# Side-chain changes in a nanobody against a bacterial DNA repair methyltransferase

The target was a bacterial methylated-DNA--protein-cysteine methyltransferase, modelled with this sequence: MNYYQYQTVLGLLTICEENDAVIAINVGHYSENKGEKRESELIRRTYKQFVEYLDGKRKVFDLPLSLKGTDFQKQVWQALRDIPYGETRSYKQIAVAIGNPKAVRAVGMANNRNPLLIVVPCHRVIGTDGKMVGYAAGMDKKEFLLRLEGSLL

The starting binder was a nanobody (VHH): EVQLVESGGGVVQPGGSLRLSCAASGFTEPAKLMYWYRQAAGIERELIAMITLFGLTFYVDSVKGRFTISRDNSENTMYLQMNSLRAEDTGLYYCARNKDPNSLNVPSDEELDHWGQGTLVTVSS

The site combined two regions of the target: a loop, T8 to G11, flanked by strand residues Q7 and L12, and a helical surface that included V51, L54, D55, D140, K141, F144, R147 and L148. The nanobody approached it mainly through its complementarity-determining regions (CDRs). Numbering is sequential along each chain and follows no antibody scheme.

Every change was made in the binder, and each variant was compared with the running best. All structures, and all gains, losses and ties, were computed rather than measured.

## 1. L33V

L33, in CDR1, rested against target V9. With valine in its place, predicted affinity decreased. No reliable bound arrangement emerged, leaving the cause unclear.

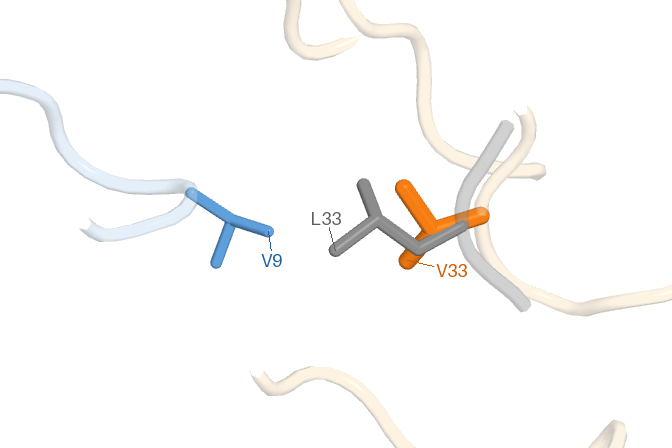
L33V beside target V9, with the old side chain in gray, the new one in orange and the target in blue. These views use one predicted model apiece and draw its polar contacts as dashes; the text counts only contacts that most of the models share.

## 2. L56Y/S103F

L56, in CDR2, touched target V9, D140, K141 and F144, while S103, in CDR3, hydrogen-bonded to target D55. The doubly aromatic variant underperformed in silico. Its placement was uncertain, and the effects of the two changes could not be separated.

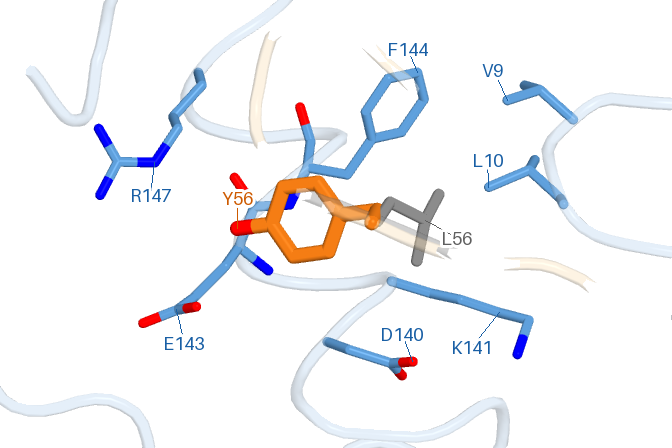
L56Y, laid onto the earlier design's pose, near target V9, D140, K141 and F144.

## 3. L56V

This change shortened the leucine lying against target V9, D140, K141 and F144. Predicted binding was weaker. Valine may have lacked the reach or shape of leucine, although there was no dependable pose to confirm this.

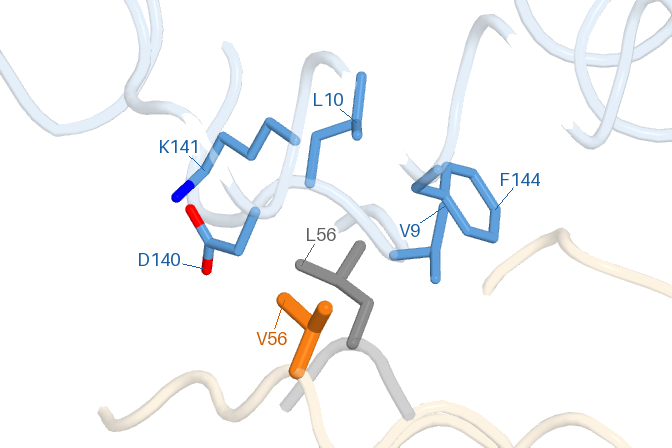
L56V among target V9, L10, D140, K141 and F144.

## 4. F54I/L104W

Binder F54, in CDR2, contacted target F144 and R147. L104, in CDR3, met target L54 and F144 and made a backbone hydrogen bond to D55. Replacing both left predicted affinity essentially unchanged, and the starting design remained the running best.

W104 preserved the leucine's contacts, whereas I54 kept only target F144. Binder L33 and L56 lost target V9, and L56 also lost K141. Position 104 apparently had room for a large ring, though opposing effects could have cancelled.

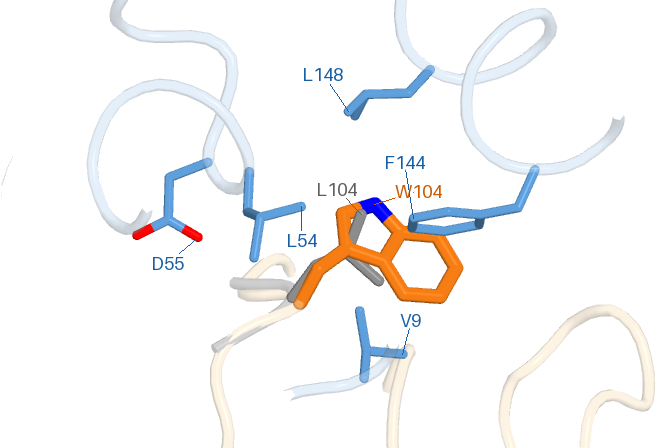
L104W with target V9, L54, D55, F144 and L148.

## 5. T52P/L56Y

T52, in CDR2, shared target F144 with L56, which also reached V9, D140 and K141. The modelled interaction got weaker, and the binder could not be placed with confidence. Tyrosine at 56 was a plausible contributor both here and in variant 2, but neither isolated it.

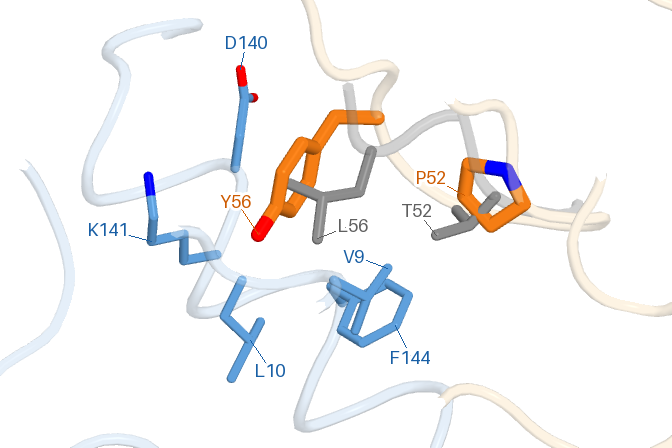
T52P/L56Y near target V9, D140, K141 and F144.

## 6. F58W

F58, in CDR2, lay against target Q7 and G11. The tryptophan variant was expected to be a stronger binder and became the running best. W58 retained Q7 but lost G11. Its broader ring may have covered the glutamine more effectively, although the contacts alone did not explain the gain.

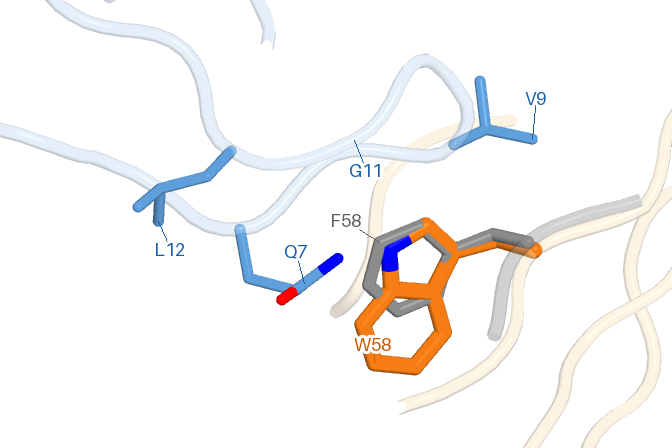
F58W beside target Q7, V9, G11 and L12.

## 7. L33V/L53I

L33 touched target V9, while L53, in CDR2, had no consistent partner on the target. Predicted affinity increased, and both changes were carried forward alongside W58.

V33 still reached V9, and I53 made no stable contact. Nearby, binder T52 gained target V9, binder L56 exchanged V9 for L10, and binder L104 gained L148, suggesting that the interface had settled differently. Since L33V alone had been unfavorable in variant 1, its effect may have depended on I53 or W58, or I53 may have outweighed its cost.

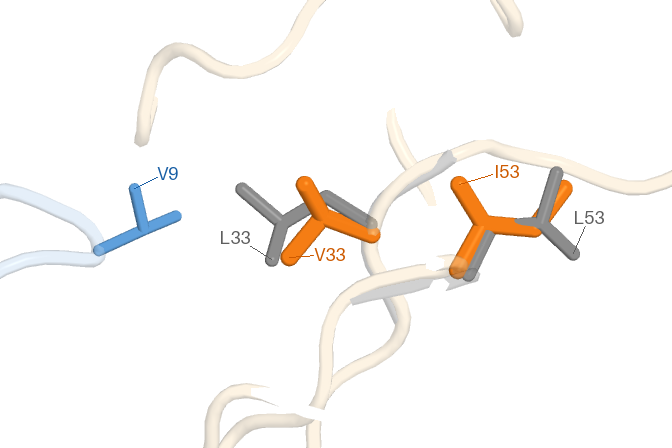
L33V/L53I shown with target V9.

## 8. L104I

L104 now contacted target L54, F144 and L148, with its backbone bonded to D55. On conversion to isoleucine, predicted binding was far weaker. I104 kept the hydrogen bond and most partners but traded L148 for V9. Branching next to the backbone probably suited this hydrophobic patch poorly, since both leucine and the previously tolerated tryptophan branch farther out.

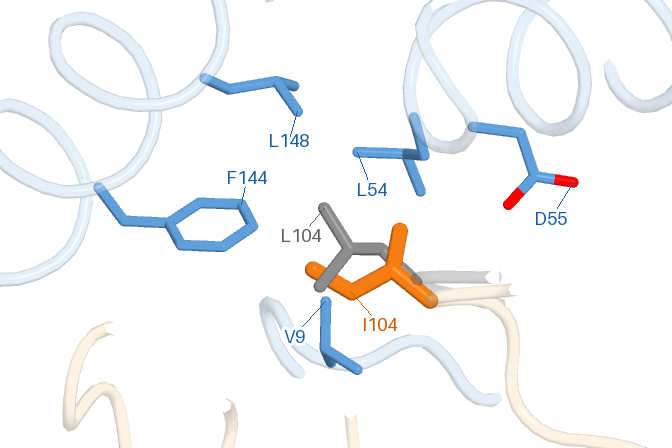
L104I among target V9, L54, D55, F144 and L148.

## 9. M50Y

M50, in CDR2, sat against target Q7 and V9. Tyrosine made the modelled interaction much weaker. Y50 still touched V9 and formed hydrogen bonds to the target backbone at T8 and V9, but binder T52 lost V9. The rigid ring may have disturbed packing that flexible methionine allowed.

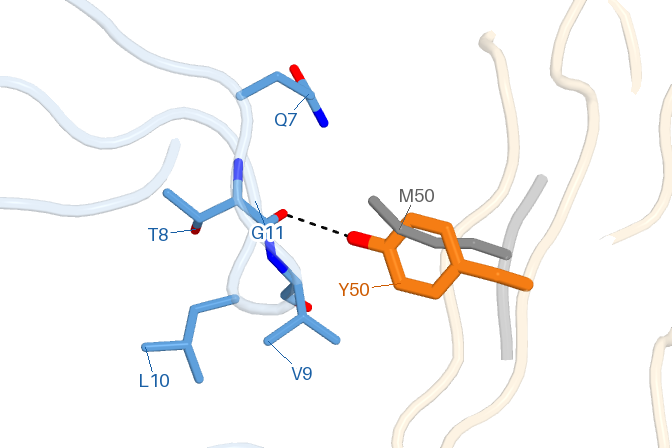
M50Y along target residues Q7 to G11.

## 10. W58F

W58, resting on target Q7, was returned to phenylalanine. This variant underperformed in silico, even though F58 touched both Q7 and G11. The result agreed with variant 6 and suggested that the larger ring mattered more than touching an additional residue.

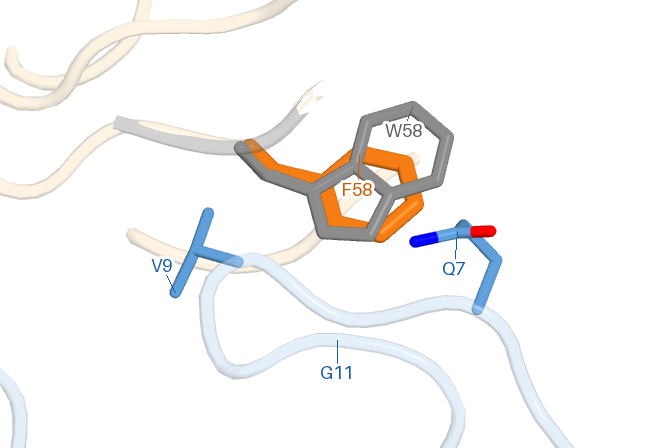
W58F beside target Q7, V9 and G11.

## 11. T52V

T52 bridged target V9 and F144, and valine replaced its hydroxyl with a methyl group. The variant outperformed the running best in silico and took its place.

V52 kept both partners. Binder W58 gained target G11, while binder M50, L56 and L104 lost target Q7, L10 and L148, respectively. The likely benefit was the removal of a polar group from between two hydrophobic side chains with little alteration in shape.

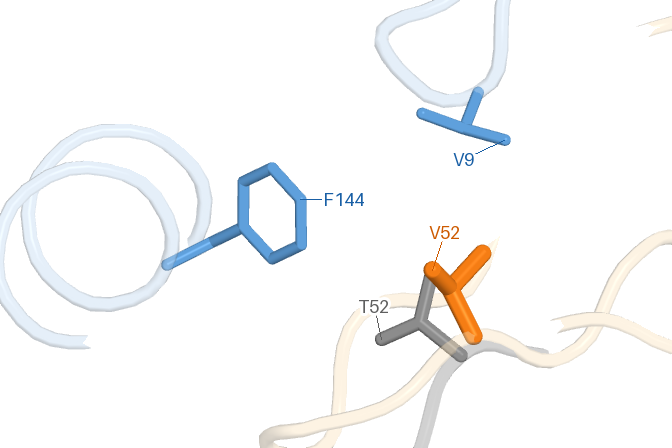
T52V with target V9 and F144.

## 12. F54L

Binder F54 by now spanned target F144, R147 and L148. Predicted affinity decreased sharply with leucine. The new side chain reached only F144, which binder V52 no longer touched. Binder M50 regained target Q7, and binder N105 hydrogen-bonded to the backbone of target V51, but these gains apparently could not replace the ring's broad coverage of the helix.

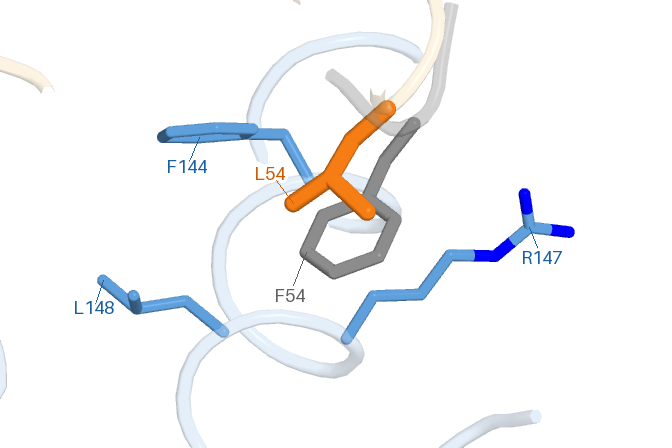
F54L facing target F144, R147 and L148.

## 13. L56R

Arginine replaced the leucine lying against target D140, K141 and F144. The result was expected to be a much weaker binder, and no trustworthy pose was obtained. Although D140 offered an opposite charge, a long cationic side chain may have been ill suited beside K141 and the nonpolar F144.

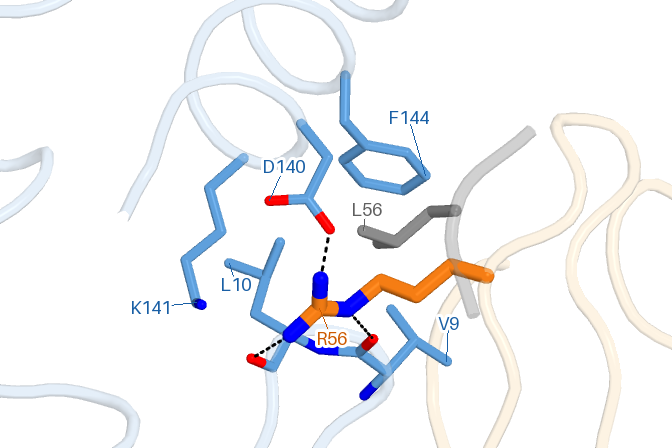
L56R near target V9, L10, D140, K141 and F144.

## 14. M50Y

Tyrosine was introduced again, now with V52 present and M50 touching only target V9. Predicted binding was far weaker. Y50 kept V9 and hydrogen-bonded to target Q7 and the T8 backbone, but binder L47, F54 and W58 lost target Q7, L148 and G11, respectively. As in variant 9, new hydrogen bonds seemed insufficient to pay for disturbed packing.

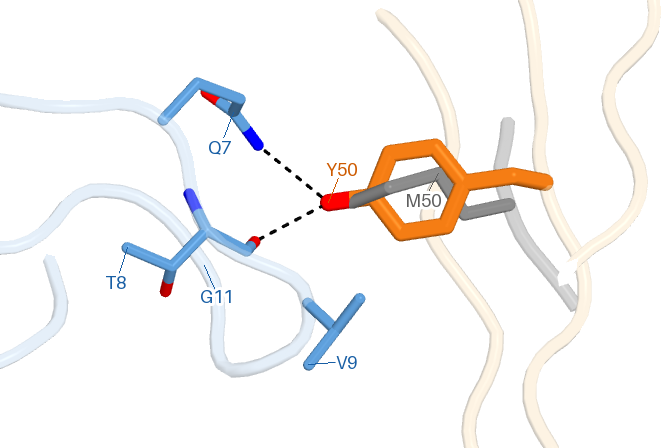
M50Y beside target Q7, T8, V9 and G11.

## 15. F54G

Glycine removed the binder side chain that covered target F144, R147 and L148. The modelled interaction got weaker. G54 had no lasting contact, and the shifts elsewhere matched those of variant 12. Loss of the ring was again the probable cause, but the contacts did not explain why glycine cost less than leucine.

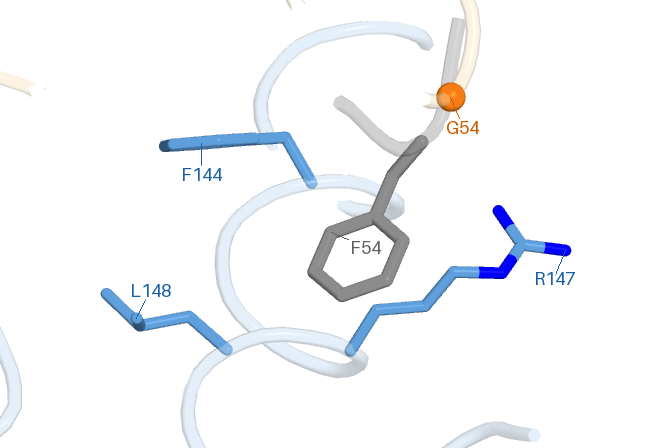
F54G facing target F144, R147 and L148.

## 16. M50H/L56F

M50 touched target V9, and L56 touched D140, K141 and F144. With rings at both positions, the variant underperformed in silico by a wide margin.

Both new residues kept those partners, with H50 adding a hydrogen bond to the V9 backbone and F56 adding target L10. Binder N105 gained target L54 and a bond to the V51 backbone. However, binder V33 and V52 lost V9, and binder F54 lost L148. Crowding may have displaced these neighbors, though neither change could be blamed individually.

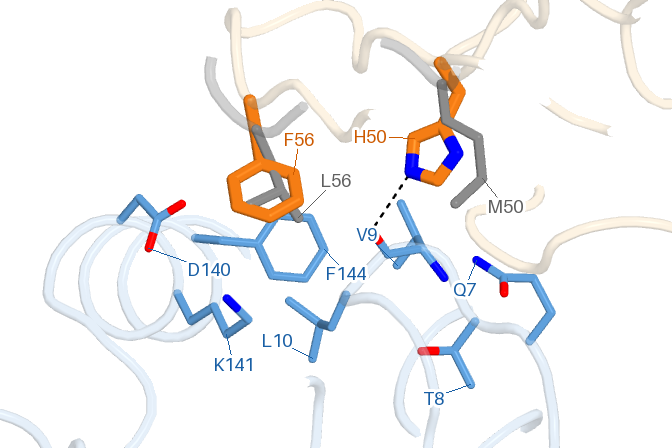
M50H/L56F with target Q7 to L10, D140, K141 and F144.

## 17. L56I

L56, in contact with target D140, K141 and F144, was exchanged for its isomer. A large decrease in predicted affinity followed. I56 met the same residues, but binder F54 lost target L148 and binder W58 lost G11. Hydrophobicity was evidently not enough, and the altered branching may have shifted the surrounding CDR2 residues.

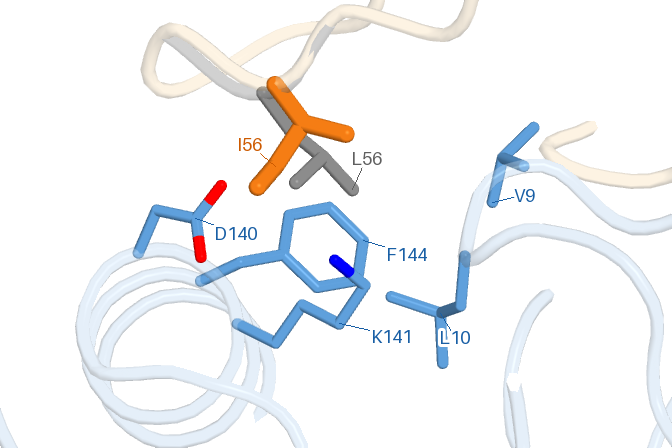
L56I among target V9, L10, D140, K141 and F144.

## 18. I53L/N105D

I53 only grazed target F144, while N105, in CDR3, rested on target V51. The modelled interaction became far weaker, with no well-defined complex. Repulsion between the new aspartate and target D55 was one possible cause, but the reversal at position 53 could also have contributed.

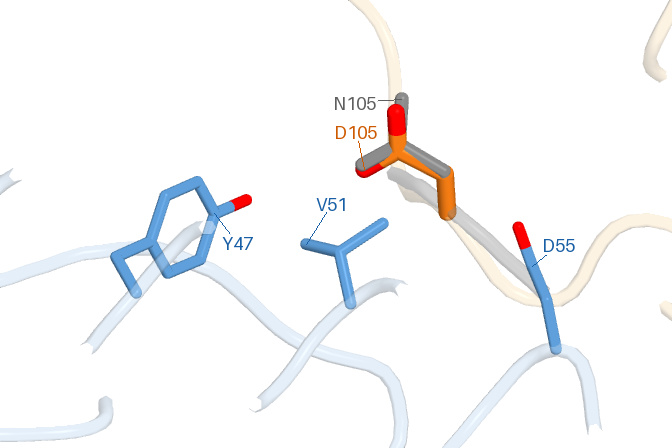
N105D near target Y47, V51 and D55.

## The best design and the target's preferences

The best design overall was variant 11, carrying L33V/T52V/L53I/F58W: EVQLVESGGGVVQPGGSLRLSCAASGFTEPAKVMYWYRQAAGIERELIAMIVIFGLTWYVDSVKGRFTISRDNSENTMYLQMNSLRAEDTGLYYCARNKDPNSLNVPSDEELDHWGQGTLVTVSS

Its predicted binding was far stronger than that of the starting design, and its interface was modelled with confidence.

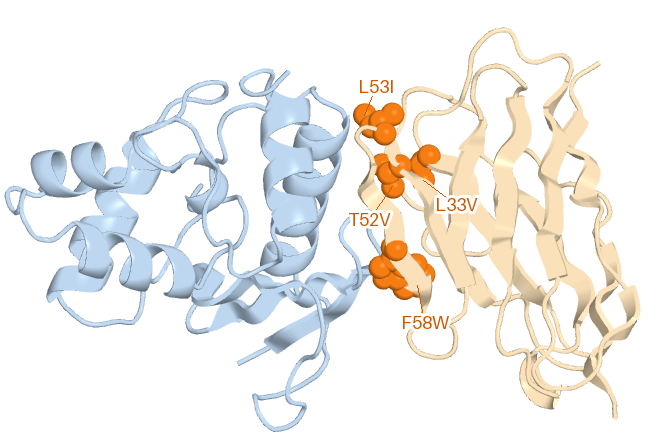
The whole final complex, with the target in pale blue, the binder in pale orange and side chains differing from the start as orange spheres.

The predictions favored a closely fitted, largely nonpolar surface around target V9 and F144. On the loop side, binder V33, M50, V52 and V106 surrounded V9, while W58, V106 and framework L47 met target Q7. The preferred side chains were flexible methionine at 50, valine over threonine at 52 and tryptophan over phenylalanine at 58. V33 and I53 were supported only as a pair.

On the helical side, binder V52, F54, L56 and L104 converged on target F144, with the L104 backbone bonded to target D55 and N105 against target V51. Here the predictions favored phenylalanine at 54, leucine at 56 and 104 and, more tentatively, a neutral residue at 105. They argued against trimming the ring at 54 on its own, placing isoleucine at 104, or putting arginine or a β-branched residue at 56. Rings at 56 appeared only in unfavorable pairs, and tyrosine at 50 lowered predicted affinity despite the hydrogen bonds it added.